# Recognition of YbeY by a Helical Minibinder

The target was the endoribonuclease YbeY from Bacillota: MQVLWTDAQDRFPLPPHLPELMVELATQVAARLSLDKDTELSLAFVDDEEIQRLNLAFRGKDAPTDVLSFANADEDDLPTPPGAPKLLGDIVISLERAHAQAALFGHSLEREVAFLLVHGLLHLAGYDHDVDNSGEMHELTESILSEAGWRR

The starting design was an 81-residue minibinder: SEEAEYILEGLRKLAKRVKEEEEKEVTEEMIEIVERYLRGEISREEFKRLIRRVLEEHPDEVKVMAIRGGWVMRALEEIIR

Here is the predicted structure of the unmutated complex.
Amino acid sequence: MQVLWTDAQDRFPLPPHLPELMVELATQVAARLSLDKDTELSLAFVDDEEIQRLNLAFRGKDAPTDVLSFANADEDDLPTPPGAPKLLGDIVISLERAHAQAALFGHSLEREVAFLLVHGLLHLAGYDHDVDNSGEMHELTESILSEAGWRR
Amino acid sequence: SEEAEYILEGLRKLAKRVKEEEEKEVTEEMIEIVERYLRGEISREEFKRLIRRVLEEHPDEVKVMAIRGGWVMRALEEIIR
Repeated sequence: MQVLWTDAQDRFPLPPHLPELMVELATQVAARLSLDKDTELSLAFVDDEEIQRLNLAFRGKDAPTDVLSFANADEDDLPTPPGAPKLLGDIVISLERAHAQAALFGHSLEREVAFLLVHGLLHLAGYDHDVDNSGEMHELTESILSEAGWRR
Repeated sequence: SEEAEYILEGLRKLAKRVKEEEEKEVTEEMIEIVERYLRGEISREEFKRLIRRVLEEHPDEVKVMAIRGGWVMRALEEIIR
């Protein structure tokens, strides 16, 4: 899997090591979920204002959230140049909300972002259609994080 | 051109993804400009100028589209560089 990431906000410093840790985690989790290795993931870090715009523009919901996932399989495929990897989808994380949630729950920022990333990957893999409640999704997310060496 | 045909197909699909009228109208404006270029109605220089103008006039909508646009938006930005 290729992960293309961008920092599309300027309110909170993005820790210099965090994007590479998330690329490593996404690669491990994609393999764990048996996702096609010849795919690209788009990972964006935004603030609450921008994630609210995305939520409204693409989901019709005028509200901030901590993570959005847009599975390419749920929409018409965007074209790619010959030889480019197929798009898996987009994961958008509000760094602003992740920071607030990390403080509230007593986690590091890195642990909170890792949780949101794995949760988003499960949505892209279709697990929200395969599990019958949010508690099972949360437990699966925590289990996968633990397997990848992300404790607490 | 082959590149402009990929961009047009991508913009049409991206327009279908958008729920909000403002982002849809911006995307449809870009579609019209690419169509005119492919039909030979405008030069490459006029095509670049018109696309740059759309991107400059709609910064919030363009940022949203850039995050969701994948290769399509990257290719468009490269053409107008």

The site included a target helix bearing Glu50, Arg53, Leu54, Ala57 and Phe58, and strands carrying Glu40, Phe70, Asp90 and Val92. Beside them ran a loop, acidic from Glu75 to Asp77 and then rich in proline.

All structures and effects on binding described here were computed, and none was tested experimentally. Each round altered the binder and compared it with the baseline, the best design up to that point.

## The surface around the target's Phe58

Round 1 tested Val18Ala, in the loop after the binder's first helix, where valine rested against the target's Phe58. Predicted affinity fell sharply, and the variant could not be placed reliably on the target. Alanine was probably too small to cover the aromatic ring.

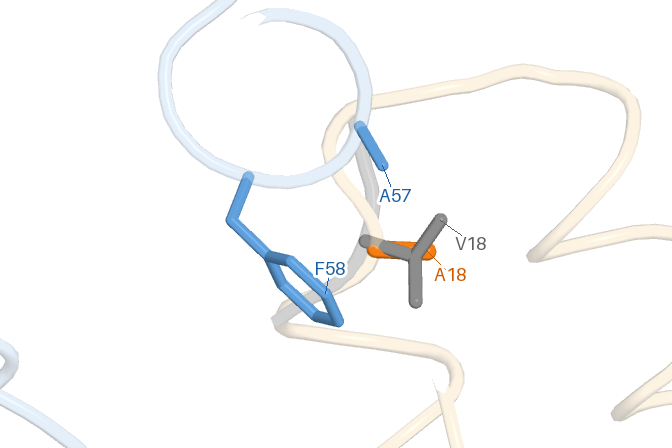
Val18Ala, overlaid on the earlier pose near the target's Ala57 and Phe58, with the old side chain gray, the new one orange and target residues blue. Here and below, any dashes link polar atoms that lie close in one sampled model; a bond that most other predictions lack is treated as absent in the text.

Round 2 combined Arg68Asn + Gly69Ala in the binder's fourth helix. Arg68 lay against the target's Phe58 and Phe70 and formed salt bridges with Glu75 and Asp90, while Gly69 only grazed Leu78. Modeled binding was far worse, with no dependable pose. Losing arginine's reach and charge was a plausible cause, although crowding by alanine could not be excluded.

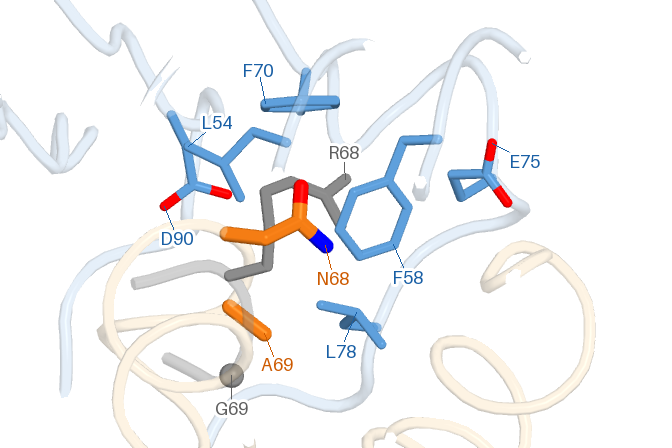
Arg68Asn + Gly69Ala near the target's Phe58, Phe70, Glu75, Leu78 and Asp90.

In round 3, Val64Lys replaced a fourth-helix residue nestled against the target's Arg53, Leu54 and Phe58. It left a much weaker predicted binder whose position was uncertain. A long cation probably fitted poorly into a greasy patch bordered by arginine.

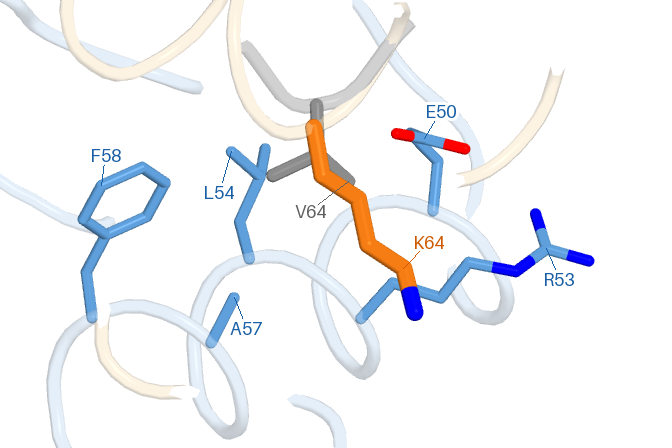
Val64Lys, overlaid on the earlier pose near the target's Arg53, Leu54 and Phe58.

## The target's Glu40 and the binder's second helix

Round 4 introduced Arg74Gln farther along the fourth helix, where arginine formed a salt bridge with the target's Glu40. The substitution severely hindered modeled binding, and no convincing complex emerged. Glutamine can form hydrogen bonds but carries no charge, suggesting that Glu40 needed a positive partner. The starting design remained the baseline.

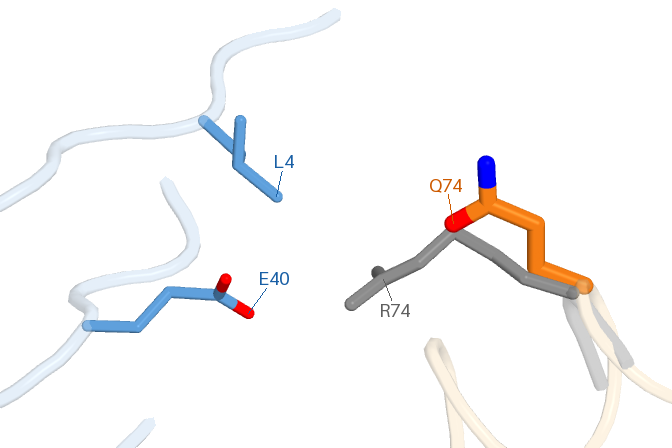
Arg74Gln, overlaid on the earlier pose near the target's Leu4 and Glu40.

Round 5 tested Thr27Phe in the second helix, at a position with no persistent target contact. Predicted affinity rose, and the variant became the baseline. Phenylalanine also stayed clear of the target, but the binder's Leu14 now touched Leu78, its Ile67 touched Glu50, and its Glu20 formed a backbone hydrogen bond with Ala57. The effect was presumably indirect, perhaps through altered packing within the binder.

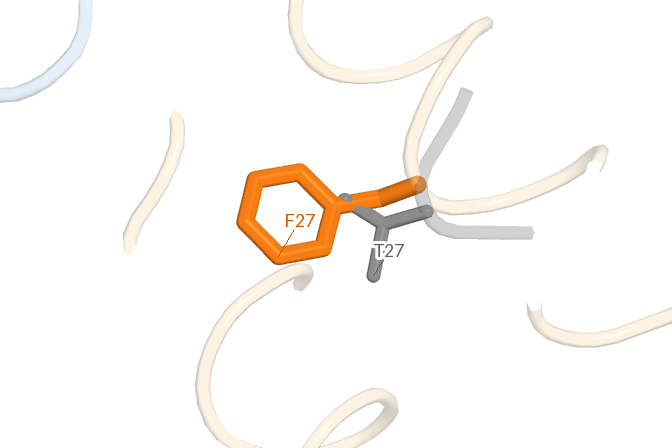
Thr27Phe, with no target residue close enough to be drawn.

## Along the target's long loop

In round 6, Leu14Met changed the first-helix residue resting on the target's Leu78. Binding was predicted to be worse, and leucine stayed. Methionine reached both Leu78 and Phe58, so the wider contact did not explain the decline. Its greater flexibility may have carried a cost.

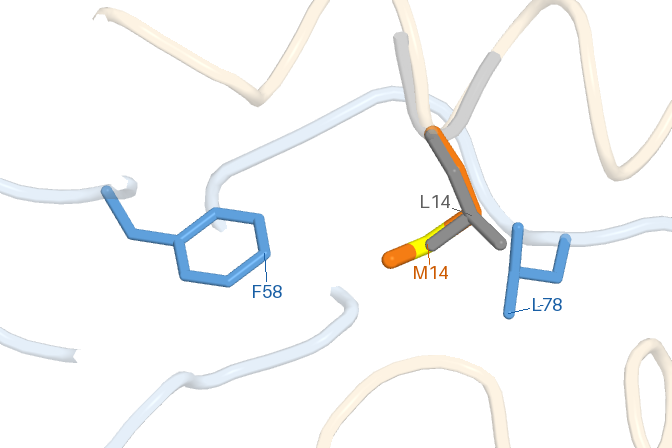
Leu14Met beside the target's Phe58 and Leu78.

Round 7 tested Arg17Lys in the same helix. Arginine touched the target's Phe58 and Leu78, paired with Glu75, and hydrogen-bonded to Asn72 and the Asp76 backbone. The substitution left an about equally good binder in the model and was not adopted. Lysine kept only the Phe58 contact and the Asp76 bond, while the binder's Ile67 reached Val92 and its Trp71 reached Leu87. Arginine's larger network therefore appeared dispensable.

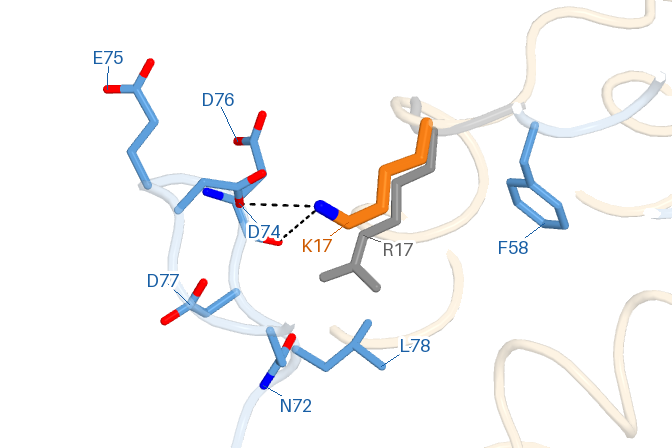
Arg17Lys near the target's Phe58, Asn72, Glu75, Asp76 and Leu78.

Round 8 combined Ile51Met + Trp71Arg. Ile51, in the third helix, had no lasting target contact, whereas Trp71, in the fourth, lay against the target's Thr80, Pro81 and Ala84. The pair helped predicted binding and was carried forward. Met51 remained out of contact. Arg71 still touched Pro81, hydrogen-bonded to the Pro85 backbone and took over the Glu40 salt bridge from the binder's Arg74. Arginine seemed well suited to this mix of proline rings and polar groups, but neither substitution was tested alone.

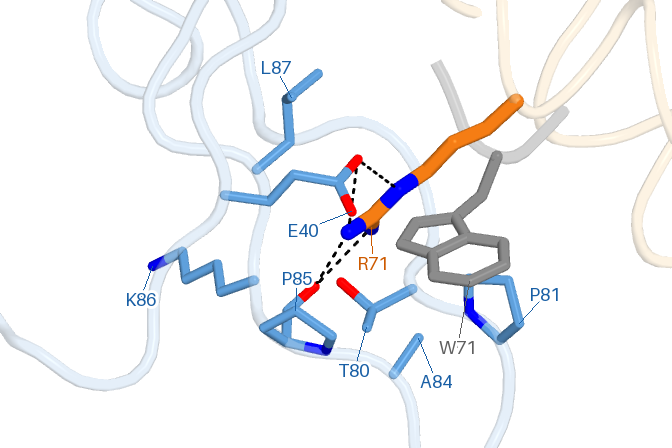
Trp71Arg near the target's Glu40, Thr80, Pro81, Ala84 and Pro85.

Round 9 applied Arg17Lys to this new baseline, where arginine still touched the target's Phe58, Glu75 and Leu78 and hydrogen-bonded to Asn72 and Asp76. Predicted affinity went up, and lysine was retained. It again kept the Phe58 contact and the Asp76 backbone bond. The binder's Lys19 gained contact with Gly60, while its Arg68 lost the Asp90 salt bridge. These shifts offered no clear explanation, but the value of the substitution apparently depended on the surrounding sequence.

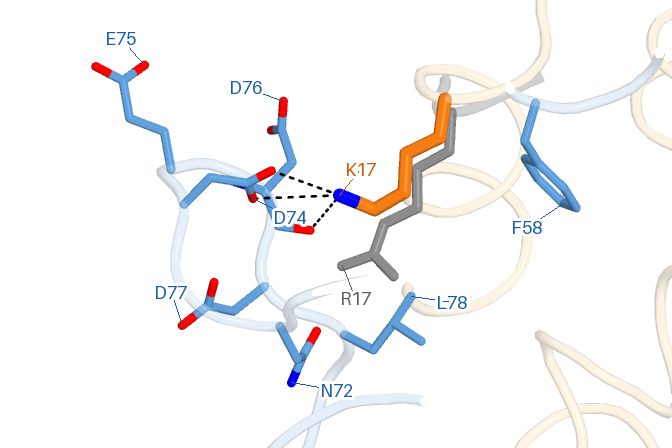
Arg17Lys beside the target's Phe58, Asn72, Glu75 and Asp76.

## The target's helix and neighboring strands

Round 10 tested Arg68Phe, where the binder's arginine now only rested against the target's Phe58 and Phe70. Modeled binding was far worse. Phenylalanine touched Phe70 and Asp90 but missed Phe58, and the hydrogen bonds from the binder's Lys17 and Lys63 to the target backbone disappeared. A rigid, uncharged ring probably suited the acidic border of this patch poorly.

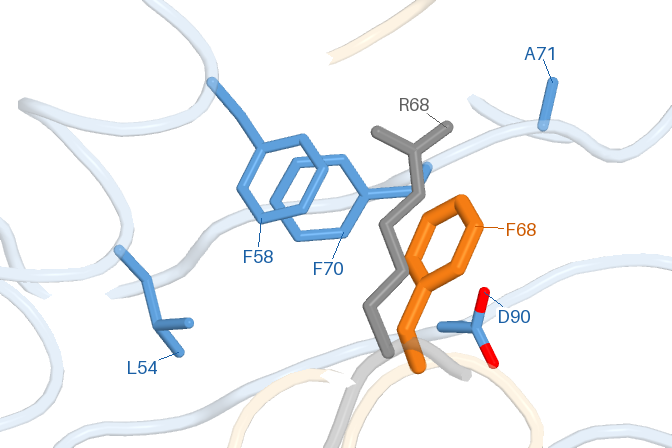
Arg68Phe near the target's Phe58, Phe70 and Asp90.

In round 11, Glu20Met altered a binder loop residue that touched the target's Leu56 and Ala57 and shared a backbone hydrogen bond with the latter. The result was a weaker predicted binder. Methionine kept only the Leu56 contact. Because the lost bond involved main-chain atoms, the substitution may have shifted the loop.

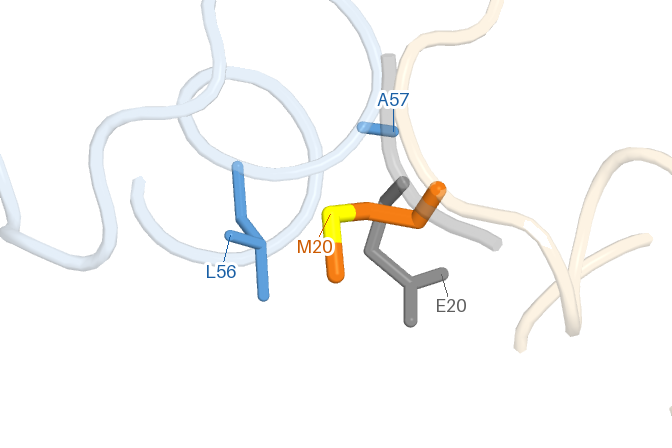
Glu20Met beside the target's Leu56 and Ala57.

Round 12 introduced Ile67Arg in the fourth helix, where isoleucine packed against the target's Ala8, Glu50, Leu54 and Val92. This hindered binding in the model. Arginine formed a salt bridge with Glu50 and still touched Leu54, but lost Ala8 and Val92. The ion pair probably could not repay the loss of snug hydrophobic packing.

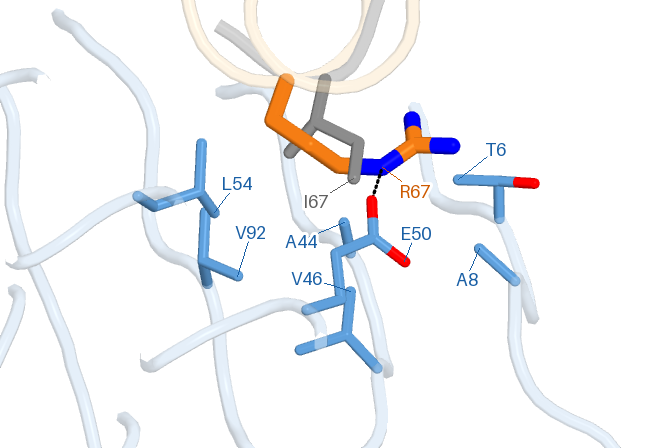
Ile67Arg among the target's Ala8, Glu50, Leu54 and Val92.

Round 13 tested Lys63Arg, one helical turn away. Lysine paired with the target's Glu50, touched Ala8 and hydrogen-bonded to its backbone. Predicted affinity stayed about the same, so lysine remained. Arginine preserved the salt bridge, gave up Ala8 and approached the target's like-charged Arg53. Either cation seemed adequate opposite Glu50.

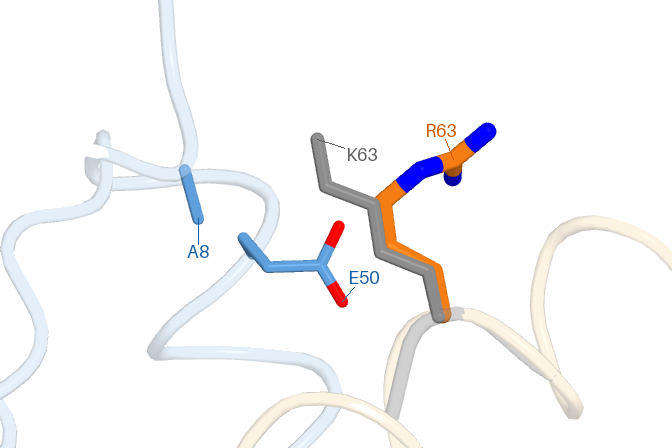
Lys63Arg near the target's Ala8 and Glu50.

In round 14, Arg68Ile replaced the arginine lying against the target's Phe58 and Phe70. Binding was predicted to be much worse. Isoleucine kept both contacts and added Leu54 and Asp90, but the binder's Glu20 lost its backbone bond to Ala57. All the replacements tried at position 68 were shorter and uncharged, suggesting that arginine's reach and charge mattered near the target's Glu75 and Asp90 even without a persistent salt bridge.

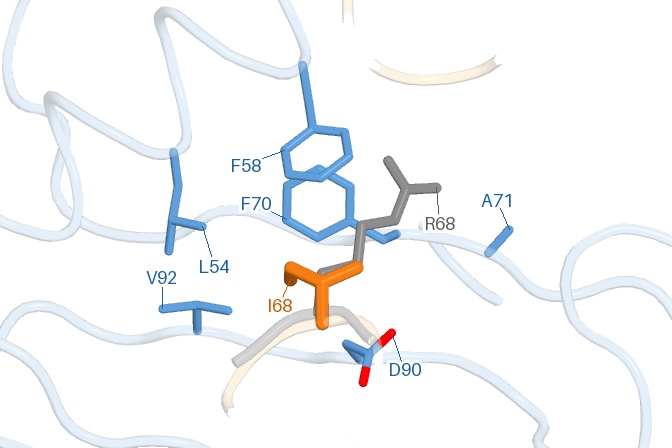
Arg68Ile among the target's Leu54, Phe58, Phe70 and Asp90.

## The charged margins

Round 15 combined Lys17Arg + Asp60Lys. Lys17 touched the target's Phe58 and bonded to the Asp76 backbone, while Asp60, in the fourth helix, paired with Arg53. The variant was a weaker predicted binder. Arg17 recovered its network and the binder's Arg68 regained its salt bridges, but Lys16 lost its pairing with Asp76, and Lys60 faced the positive Arg53. Repulsion was a likely contributor, although the reversal at position 17 also undid an earlier gain.

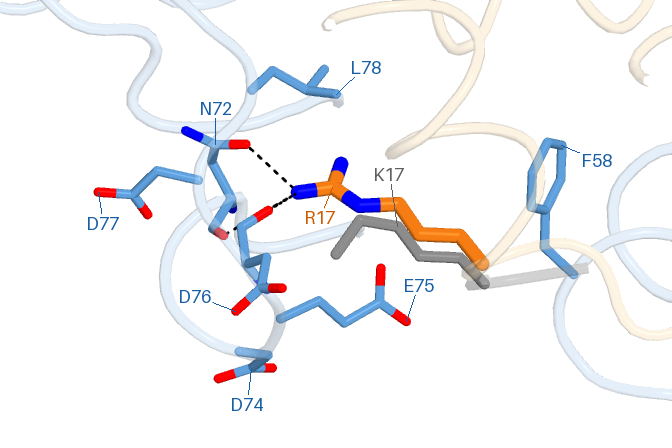
Lys17Arg near the target's Phe58, Asn72, Glu75, Asp76 and Leu78.

Round 16 tested Glu9Asp + Lys13Phe in the first helix. Glu9 touched the target's Pro79, while Lys13 lay against Asp76 and hydrogen-bonded to the Asp77 backbone. The pair hindered predicted binding and was set aside. Asp9 kept its contact, and Phe13 spread over Asp76, Asp77 and Leu78 without the hydrogen bond. The binder's Leu14 and Lys17 also lost their hold on this loop. An aromatic ring may have been a poor partner for the acidic stretch, but the two effects were not separated.

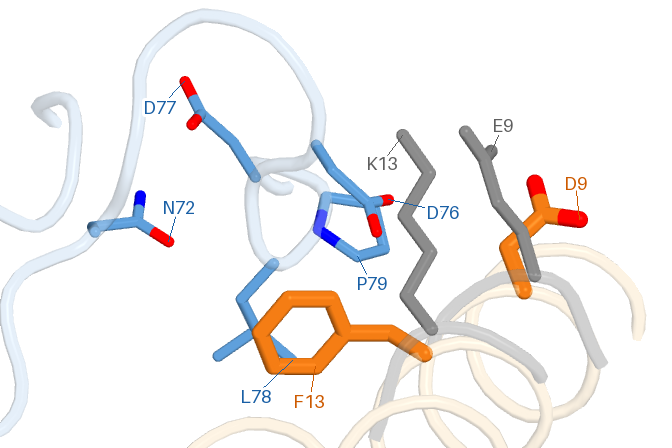
Glu9Asp + Lys13Phe along the target's Asp76, Asp77, Leu78 and Pro79.

## The interface as a whole

The best design came from round 9 and carried Arg17Lys + Thr27Phe + Ile51Met + Trp71Arg. Its predicted binding was far better than that of the starting design, and its interface was modeled with confidence.

Its sequence was: SEEAEYILEGLRKLAKKVKEEEEKEVFEEMIEIVERYLRGEISREEFKRLMRRVLEEHPDEVKVMAIRGGRVMRALEEIIR

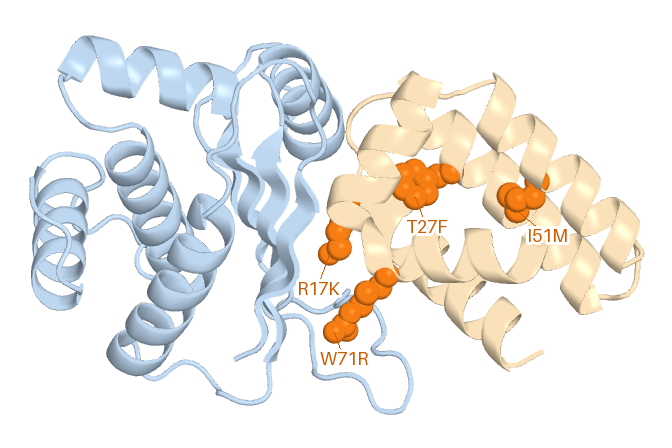
The final complex, with the target pale blue, the binder pale orange and side chains that differ from the start as orange spheres.

The predictions favored a compact hydrophobic center, with the binder's Val18 and Val64 against the target's Phe58, Ile67 against Leu54 and Val92, and Leu14 against Leu78. They strongly favored arginine at binder position 68, and preferred glutamate at 20, where the backbone met the target's Ala57. Away from the interface, Phe27 was beneficial.

Around the center, the favored designs matched the target's charges: lysines at binder positions 13, 16 and 17 along the acidic loop, Asp60 opposite Arg53, lysine or arginine at 63 opposite Glu50, and an arginine reaching Glu40. The predictions argued against shrinking Val18, placing cations at 64 or 67, and trading Arg68 for a hydrophobic side chain, even one that touched more of the target.